Client: My target is the alpha subunit of DNA polymerase III from Gammaproteobacteria, possibly just one domain: MSTEDYLVKRAKEGLEERLAFLFPDEEERVKRRPEYDERLETELQVINQMGFPGYFLIVMEFIQWSKDNGVPVGPGRGSGAGSLVAYALKITGPRSAGI

My starting nanobody, numbered sequentially rather than by an antibody scheme, is: QVQLVESGGGLVQPGGSLRLSCAASGSSFSSKDMGWYRQAPGKQRELVAHILSNGYITYADSVKGRFTISRDNAKNTVYLQMNSLKPEDTAVYYCNEIDPEALGGSISEFLASASWGQGTQVTVSS

The two are predicted to dock like this:
Amino acid sequence: MSTEDYLVKRAKEGLEERLAFLFPDEEERVKRRPEYDERLETELQVINQMGFPGYFLIVMEFIQWSKDNGVPVGPGRGSGAGSLVAYALKITGPRSAGI
Amino acid sequence: QVQLVESGGGLVQPGGSLRLSCAASGSSFSSKDMGWYRQAPGKQRELVAHILSNGYITYADSVKGRFTISRDNAKNTVYLQMNSLKPEDTAVYYCNEIDPEALGGSISEFLASASWGQGTQVTVSS
């Protein structure tokens, strides 16, 4: 599996989890899902086209490793309404969920 | 404005070694994520290695065990030690600097924050 395809896979899996958090009500989640899916795909295409799938994956892996080992994650890797891919990969926290 | 200047490329025989350096200026280097990418003719640019500001490191599978990335924050420099070189390592090698805080912005802001050097040619041939 290419790095590009792996990024897409992990981002889609992470978005599913994030949507359940953002919209606990299933009816609202189903209604909102297409706009999130469309934005995720657009961002993934840009990230992959510009050659950065590896960078997003390493940051995701570092953050996950830190959480699994009880290591504090250092200064924020951004805040506010930003990349949906970064949010889906758990790089940014809930306040970065804006669409 | 960030400037990245690579050096250390050249022609080497298979099995040989090279050490690439990338000197950065115009940024707070110690807070940046640094990386090496490469692009062979007719191919897409690909990740070789990253070293995050906190020292976390990863390598492409194709170079694991042969290449070592390191950084010296006092010299604002990132290095790539390349050992056991193969013809398939032939490429232009690019230094990359990313502001990790830009991950909190839009994709456009992230892309605008990424800086690239001009590249240094590495050729592995008998």

Where does it sit?

Consultant: On a largely helical, hydrophobic patch that includes target residues M50, F52, Y55, F56, I58 and F62, with R77 and S83 alongside. All structures and binding outcomes here are computed, not measured. Each round is compared with the template, the best design so far.

Client: Round one changes the binder's CDR3: S to N at position 106 and F to H at 110. S106 grazes target G82 and S83; F110 packs against target F52, Y55 and F56. Harmful or helpful?

Consultant: Harmful, the predictions say. Neither new residue holds a steady contact, and binder G105 loses its backbone hydrogen bond to target S83. Histidine is probably too polar for that aromatic cluster.

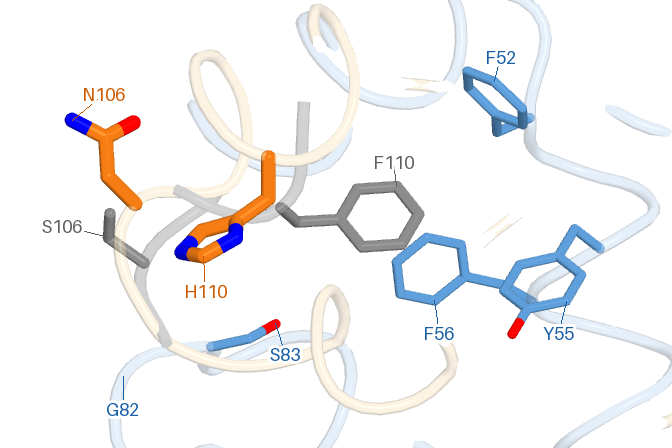
F110H and S106N by target F52, Y55, F56, G82 and S83, with old side chains gray, new ones orange and target residues blue. The close-ups each come from a single predicted structure, whose polar contacts are dashed; the description keeps to bonds found in a majority of the models.

Client: Next, N to D at 96 and P to I at 100, in CDR3. N96 skims target F52, and P100 rests on target R77. True or false: this favors binding.

Consultant: False; it is predicted to disfavor binding. D96 still skims F52, I100 meets target V59 instead, and binder D33 loses its salt bridge to R77. Removing proline may rearrange the loop.

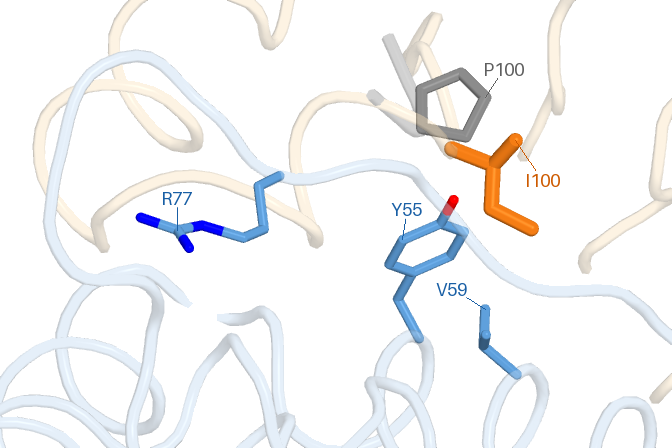
P100I with target Y55, V59 and R77.

Client: Try Y to F at 56 in CDR2 and L to V at 103 in CDR3. Y56 touches target I58 and F62; L103 touches target Y55, F56, V59, R77 and I91. Does the modelled complex tighten or loosen?

Consultant: It tightens, and this becomes the template. Binder F56 adds target W65, while V103 keeps only target Y55 and F56. Framework Y37 gains target F52 as binder A114 slips off it. Shedding a hydroxyl may suit the greasy surface, though either mutation could be responsible.

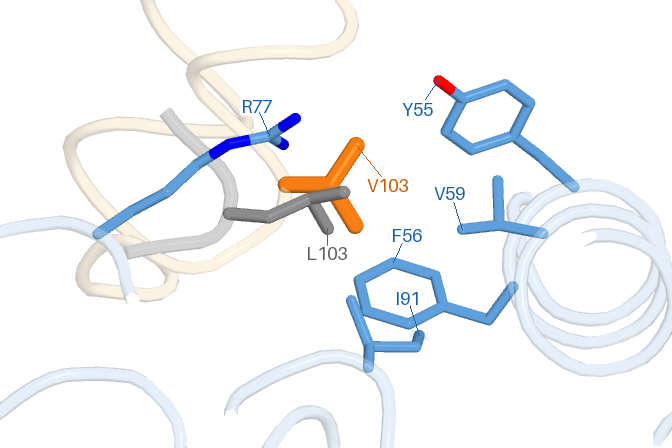
L103V with target Y55, F56, V59, R77 and I91.

Client: Take D to Y at 33 in CDR1, with N to G at 96. D33 hydrogen-bonds to target Y55 and packs against it; N96 brushes target F52. Is binding impaired?

Consultant: Yes, predicted binding is severely impaired, and no reliable binding arrangement emerges. A ring may not fit where the short aspartate meets Y55, and glycine could slacken the base of CDR3.

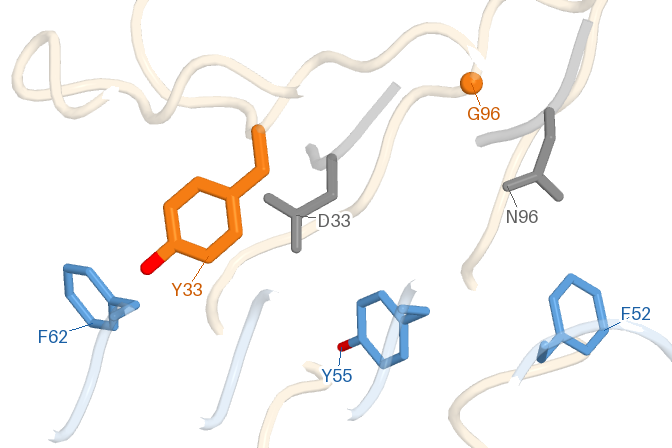
D33Y and N96G with target F52, Y55 and F62.

Client: What would you expect from G to Y at 105 and F to I at 110? G105 shares a backbone hydrogen bond with target S83, and F110 sits against target F52, Y55 and F56.

Consultant: Much weaker predicted binding. Y105 keeps the bond and adds target G80, but I110 retains only target F56. Hydrophobicity alone may not replace a flat ring there.

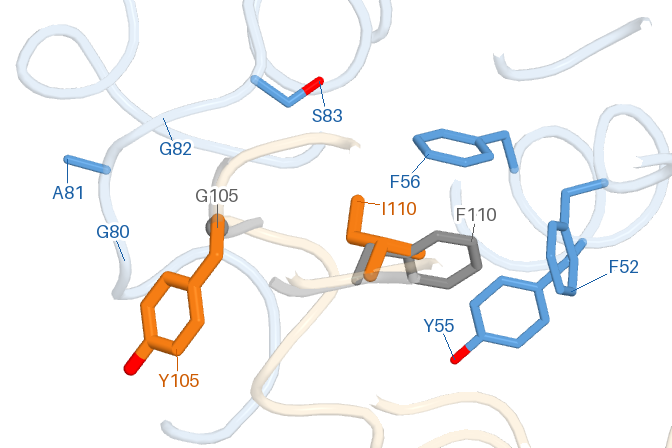
G105Y and F110I with target F52, Y55, F56 and G80 through S83.

Client: Is N to L at 96, with I to Y at 98 in CDR3, helpful or harmful? N96 hardly reaches target F52, while I98 packs against target F52 and Y55.

Consultant: Harmful in the model. L96 now packs against F52 and Y98 keeps both partners, yet binder Y37 loses F52 and framework L47 loses target G54. The added bulk may push the framework away.

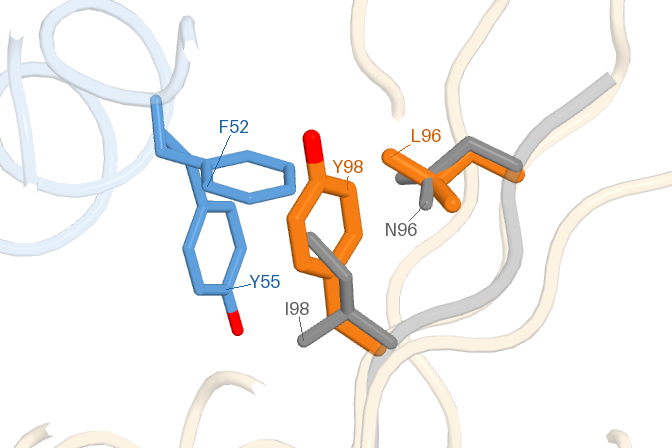
I98Y and N96L with target F52 and Y55.

Client: Now N to F at 54 in CDR2 and L to V at 111 in CDR3. N54 lies against target F62, and L111 against target M50 and F52. True or false: binding benefits.

Consultant: False; predicted binding suffers. F54 still meets F62, but V111 holds only M50. Valine seems too short to reach F52.

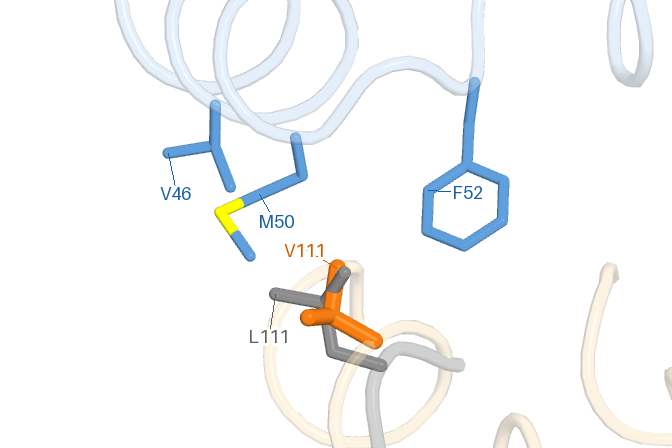
L111V with target V46, M50 and F52.

Client: Consider D to E at 33 and I to F at 98. D33 hydrogen-bonds to target Y55; I98 contacts target F52 and Y55. Tighter or looser?

Consultant: The modelled complex is far looser. E33 keeps the hydrogen bond and forms a salt bridge with target R77, and F98 keeps both partners. Binder Y37 loses F52, suggesting crowding again, but the contacts don't explain so large a drop.

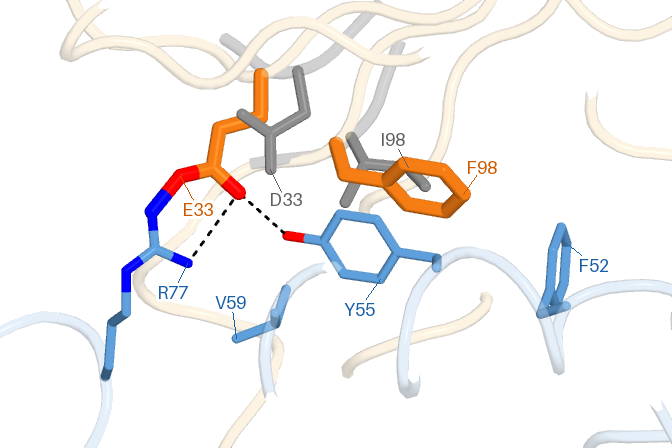
D33E and I98F with target F52, Y55, V59 and R77.

Client: Does I to V at 98, with F to S at 110, impair binding? Both old residues touch target F52 and Y55, and F110 also touches target F56.

Consultant: Yes, badly, according to the model, which finds no dependable placement for the nanobody. Shrinking both side chains probably hollows out the hydrophobic center of the interface.

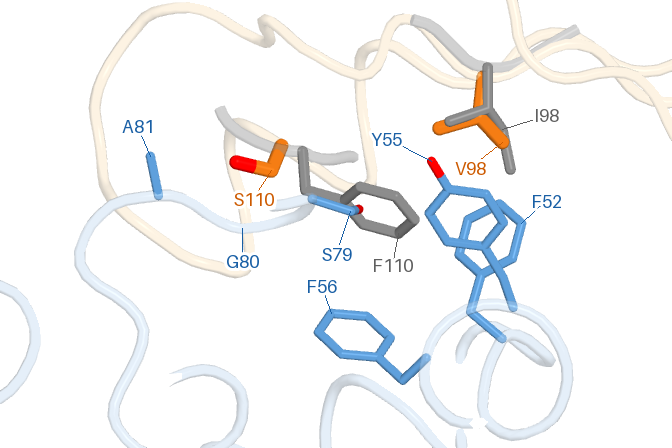
I98V and F110S with target F52, Y55, F56, S79, G80 and A81.

Client: What should T to H at 58 in CDR2 and V to W at 103 do? T58 rests on target I58, and V103 on target Y55 and F56.

Consultant: Probably weaken binding greatly, on these predictions. H58 keeps its partner. W103 keeps both of its own, hydrogen-bonds to Y55 and reaches target V59, R77, A86 and I91. However, binder F110 loses target F52 and binder I107 loses target V46, so tryptophan may be displacing its neighbors.

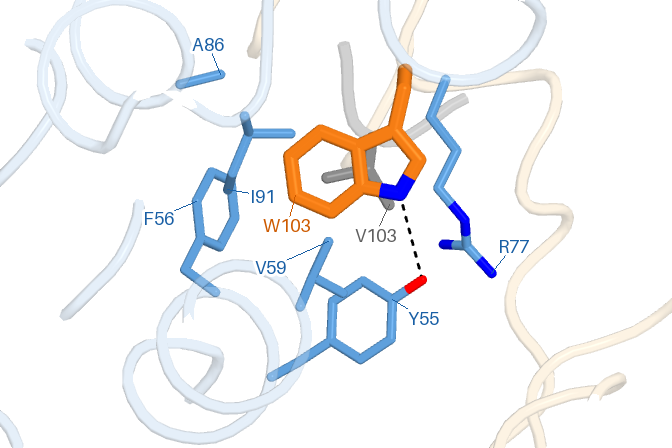
V103W with target Y55, F56, V59, R77, A86 and I91.

Client: Next, D to N at 33 and F to Y at 56. D33 packs and hydrogen-bonds with target Y55; binder F56 touches target I58, F62 and W65. Harmful or helpful?

Consultant: Predicted to be harmful. N33 keeps the hydrogen bond but not the packing, and Y56 loses I58. That fits a preference for phenylalanine at 56, though the lost charge at 33 may also matter.

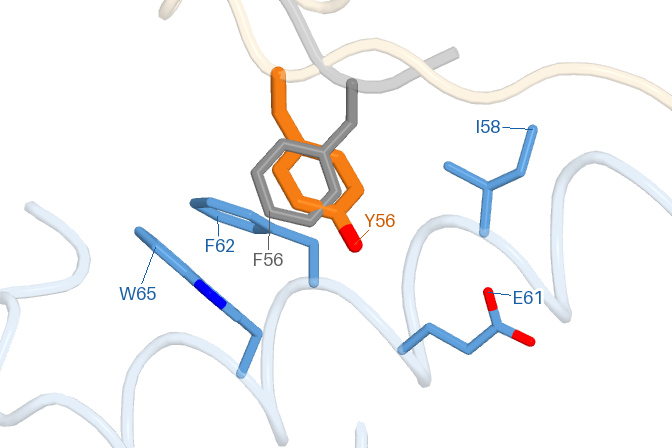
F56Y with target I58, E61, F62 and W65.

Client: Try N to Y at 54 and F to W at 110. N54 contacts target F62, and F110 contacts target F52, Y55 and F56. True or false: this favors binding.

Consultant: False; the model strongly disfavors it. Y54 keeps F62 and hydrogen-bonds to the backbone of target G74, but W110 loses F52. The nanobody shifts, and binder G105's bond to target S83 breaks. The larger rings may not fit the original arrangement.

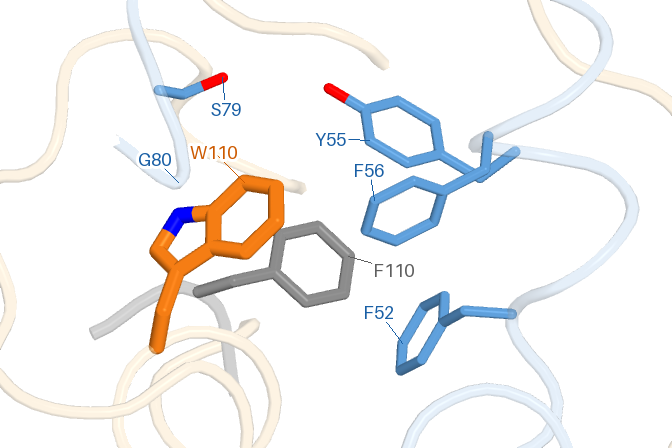
F110W with target F52, Y55, F56, S79 and G80.

Client: Take I to W at 57 in CDR2 and G to L at 105. I57 grazes target I58, and G105 has its backbone bond to target S83. Does the complex tighten or loosen?

Consultant: The computed complex tightens, so both mutations join the template. W57 still only grazes I58, while L105 keeps the bond and packs against target R77. Leucine may be using the greasy stem of that arginine, though W57 could contribute indirectly.

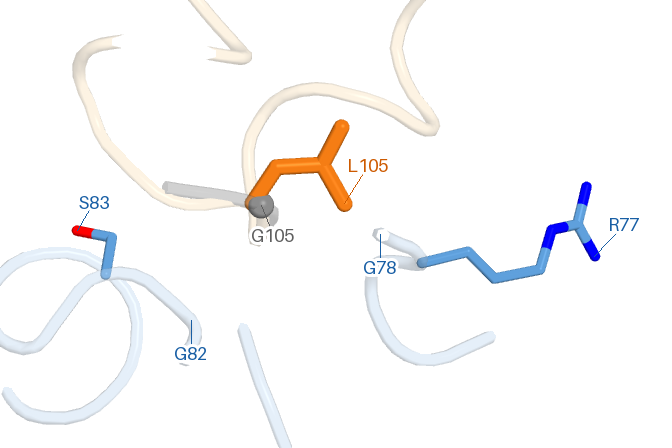
G105L with target R77, G78, G82 and S83.

Client: Is binding impaired by D to W at 33 and L to H at 105? D33 hydrogen-bonds to target Y55; L105 leans on target R77 and bonds to the target S83 backbone.

Consultant: Yes, the predicted damage is large, with no trustworthy complex to inspect. Bulk at 33 is again a suspect, though histidine's share is unknown.

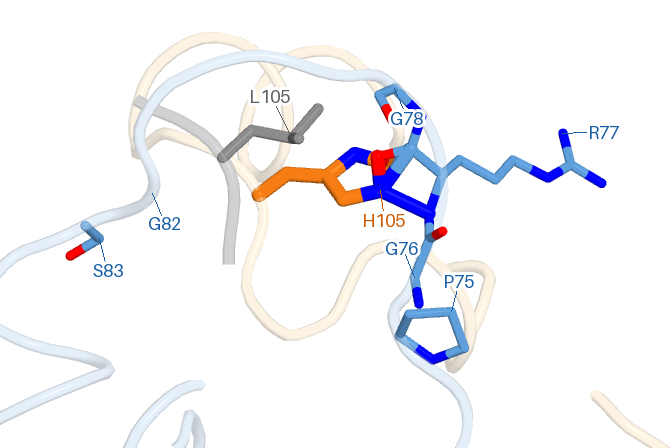
L105H with target P75 through G78, G82 and S83.

Client: What do you expect from L to F at 105 and L to I at 111? L105 engages target R77 and S83, and L111 engages target M50 and F52.

Consultant: Probably nothing; predicted binding is about level, and the template stays. I111 keeps both partners. F105 merely brushes target G82 and S83, but new backbone hydrogen bonds, from binder E101 to target G76 and binder G104 to G82, may compensate.

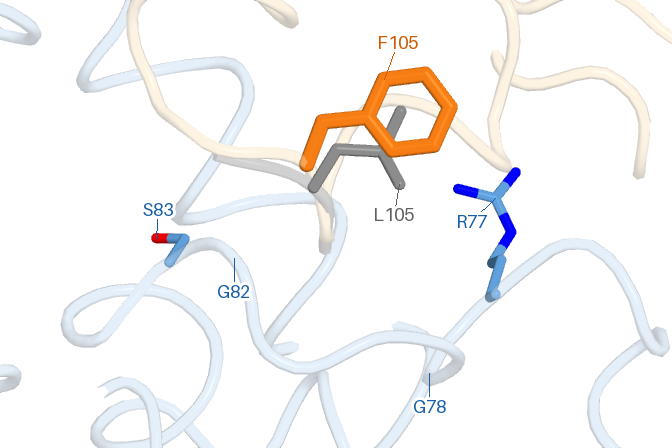
L105F with target R77, G78, G82 and S83.

Client: Now T to Y at 58 and L to G at 105. T58 touches target I58; L105 packs against target R77 and bonds to target S83. Helpful or harmful?

Consultant: Harmful, as modelled. Y58 still touches I58, and G105 keeps the backbone bond but loses R77. This supports a hydrophobic side chain at 105, unless the ring at 58 is to blame.

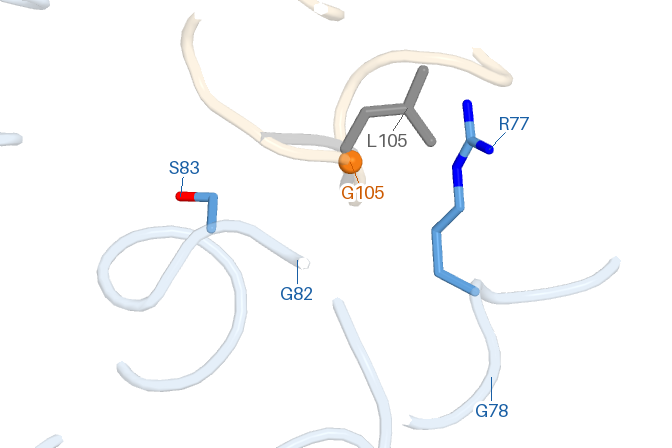
L105G with target R77, G78, G82 and S83.

Client: Consider N to V at 54 and A to I at 114 in CDR3. N54 sits against target F62, while A114 scarcely reaches target F52. True or false: binding benefits.

Consultant: True in the predictions, and this becomes the template. V54 keeps F62, and I114 now packs against F52. Each places a branched hydrophobic group beside a ring, so either could explain the gain.

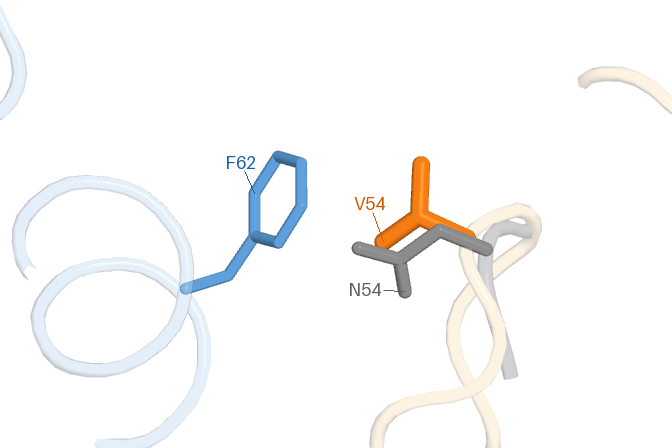
N54V with target F62.

Client: Try S to Y at 106 and L to P at 111. S106 skims target G82 and S83; L111 packs against target M50 and F52. Tighter or looser?

Consultant: Looser in the model. Y106 packs against target A81 and G82, but P111 keeps only M50. As with valine there, losing F52 is a likely cost.

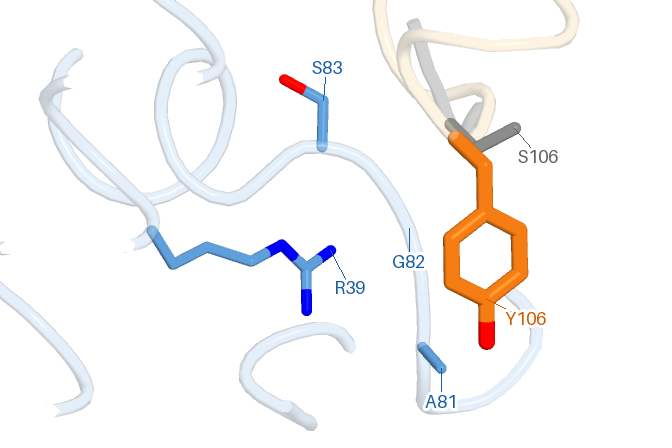
S106Y with target R39, A81, G82 and S83.

Client: Which design comes out best overall?

Consultant: The template carrying N54V, Y56F, I57W, L103V, G105L and A114I. It is predicted to bind far better than the start, with a confidently modelled interface: QVQLVESGGGLVQPGGSLRLSCAASGSSFSSKDMGWYRQAPGKQRELVAHILSVGFWTYADSVKGRFTISRDNAKNTVYLQMNSLKPEDTAVYYCNEIDPEAVGLSISEFLASISWGQGTQVTVSS

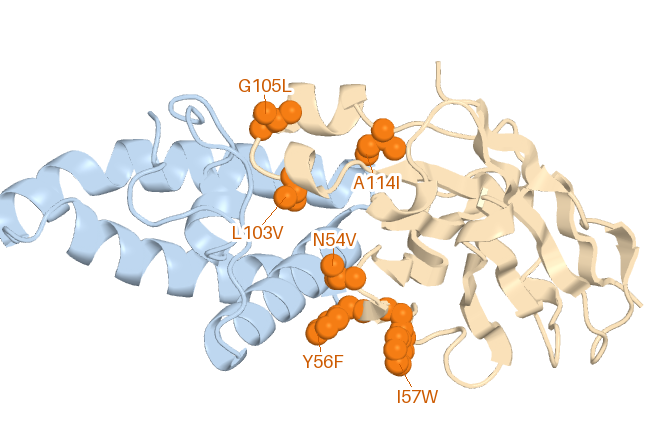
The whole final complex, with the target pale blue, the binder pale orange and side chains that differ from the start as orange spheres.

Client: So what does this target want from a binder?

Consultant: Mutations come in pairs, so individual preferences are inferences. The predictions favor a snug hydrophobic cover over target F52, Y55 and F56, using binder I98, V103, F110, leucine or isoleucine at 111, and I114, backed by framework Y37 and W116. Binder D33 supplies a hydrogen bond to Y55, and I107 covers target E43, V46 and I47.

Against target I58, F62 and W65, they favor binder V54, F56 and a compact T58. At 105, leucine or phenylalanine appears suitable, with the loop backbone hydrogen-bonded near target S83. The best design keeps such bonding but shows no steady packing of L105 against R77, so that contact looks optional.

The predictions argue against replacing binder D33 or F110, putting rings at 54, 58, 98 or 103, and shortening 111. Extra contacts appear to be a poor trade when they pull the binder off target F52.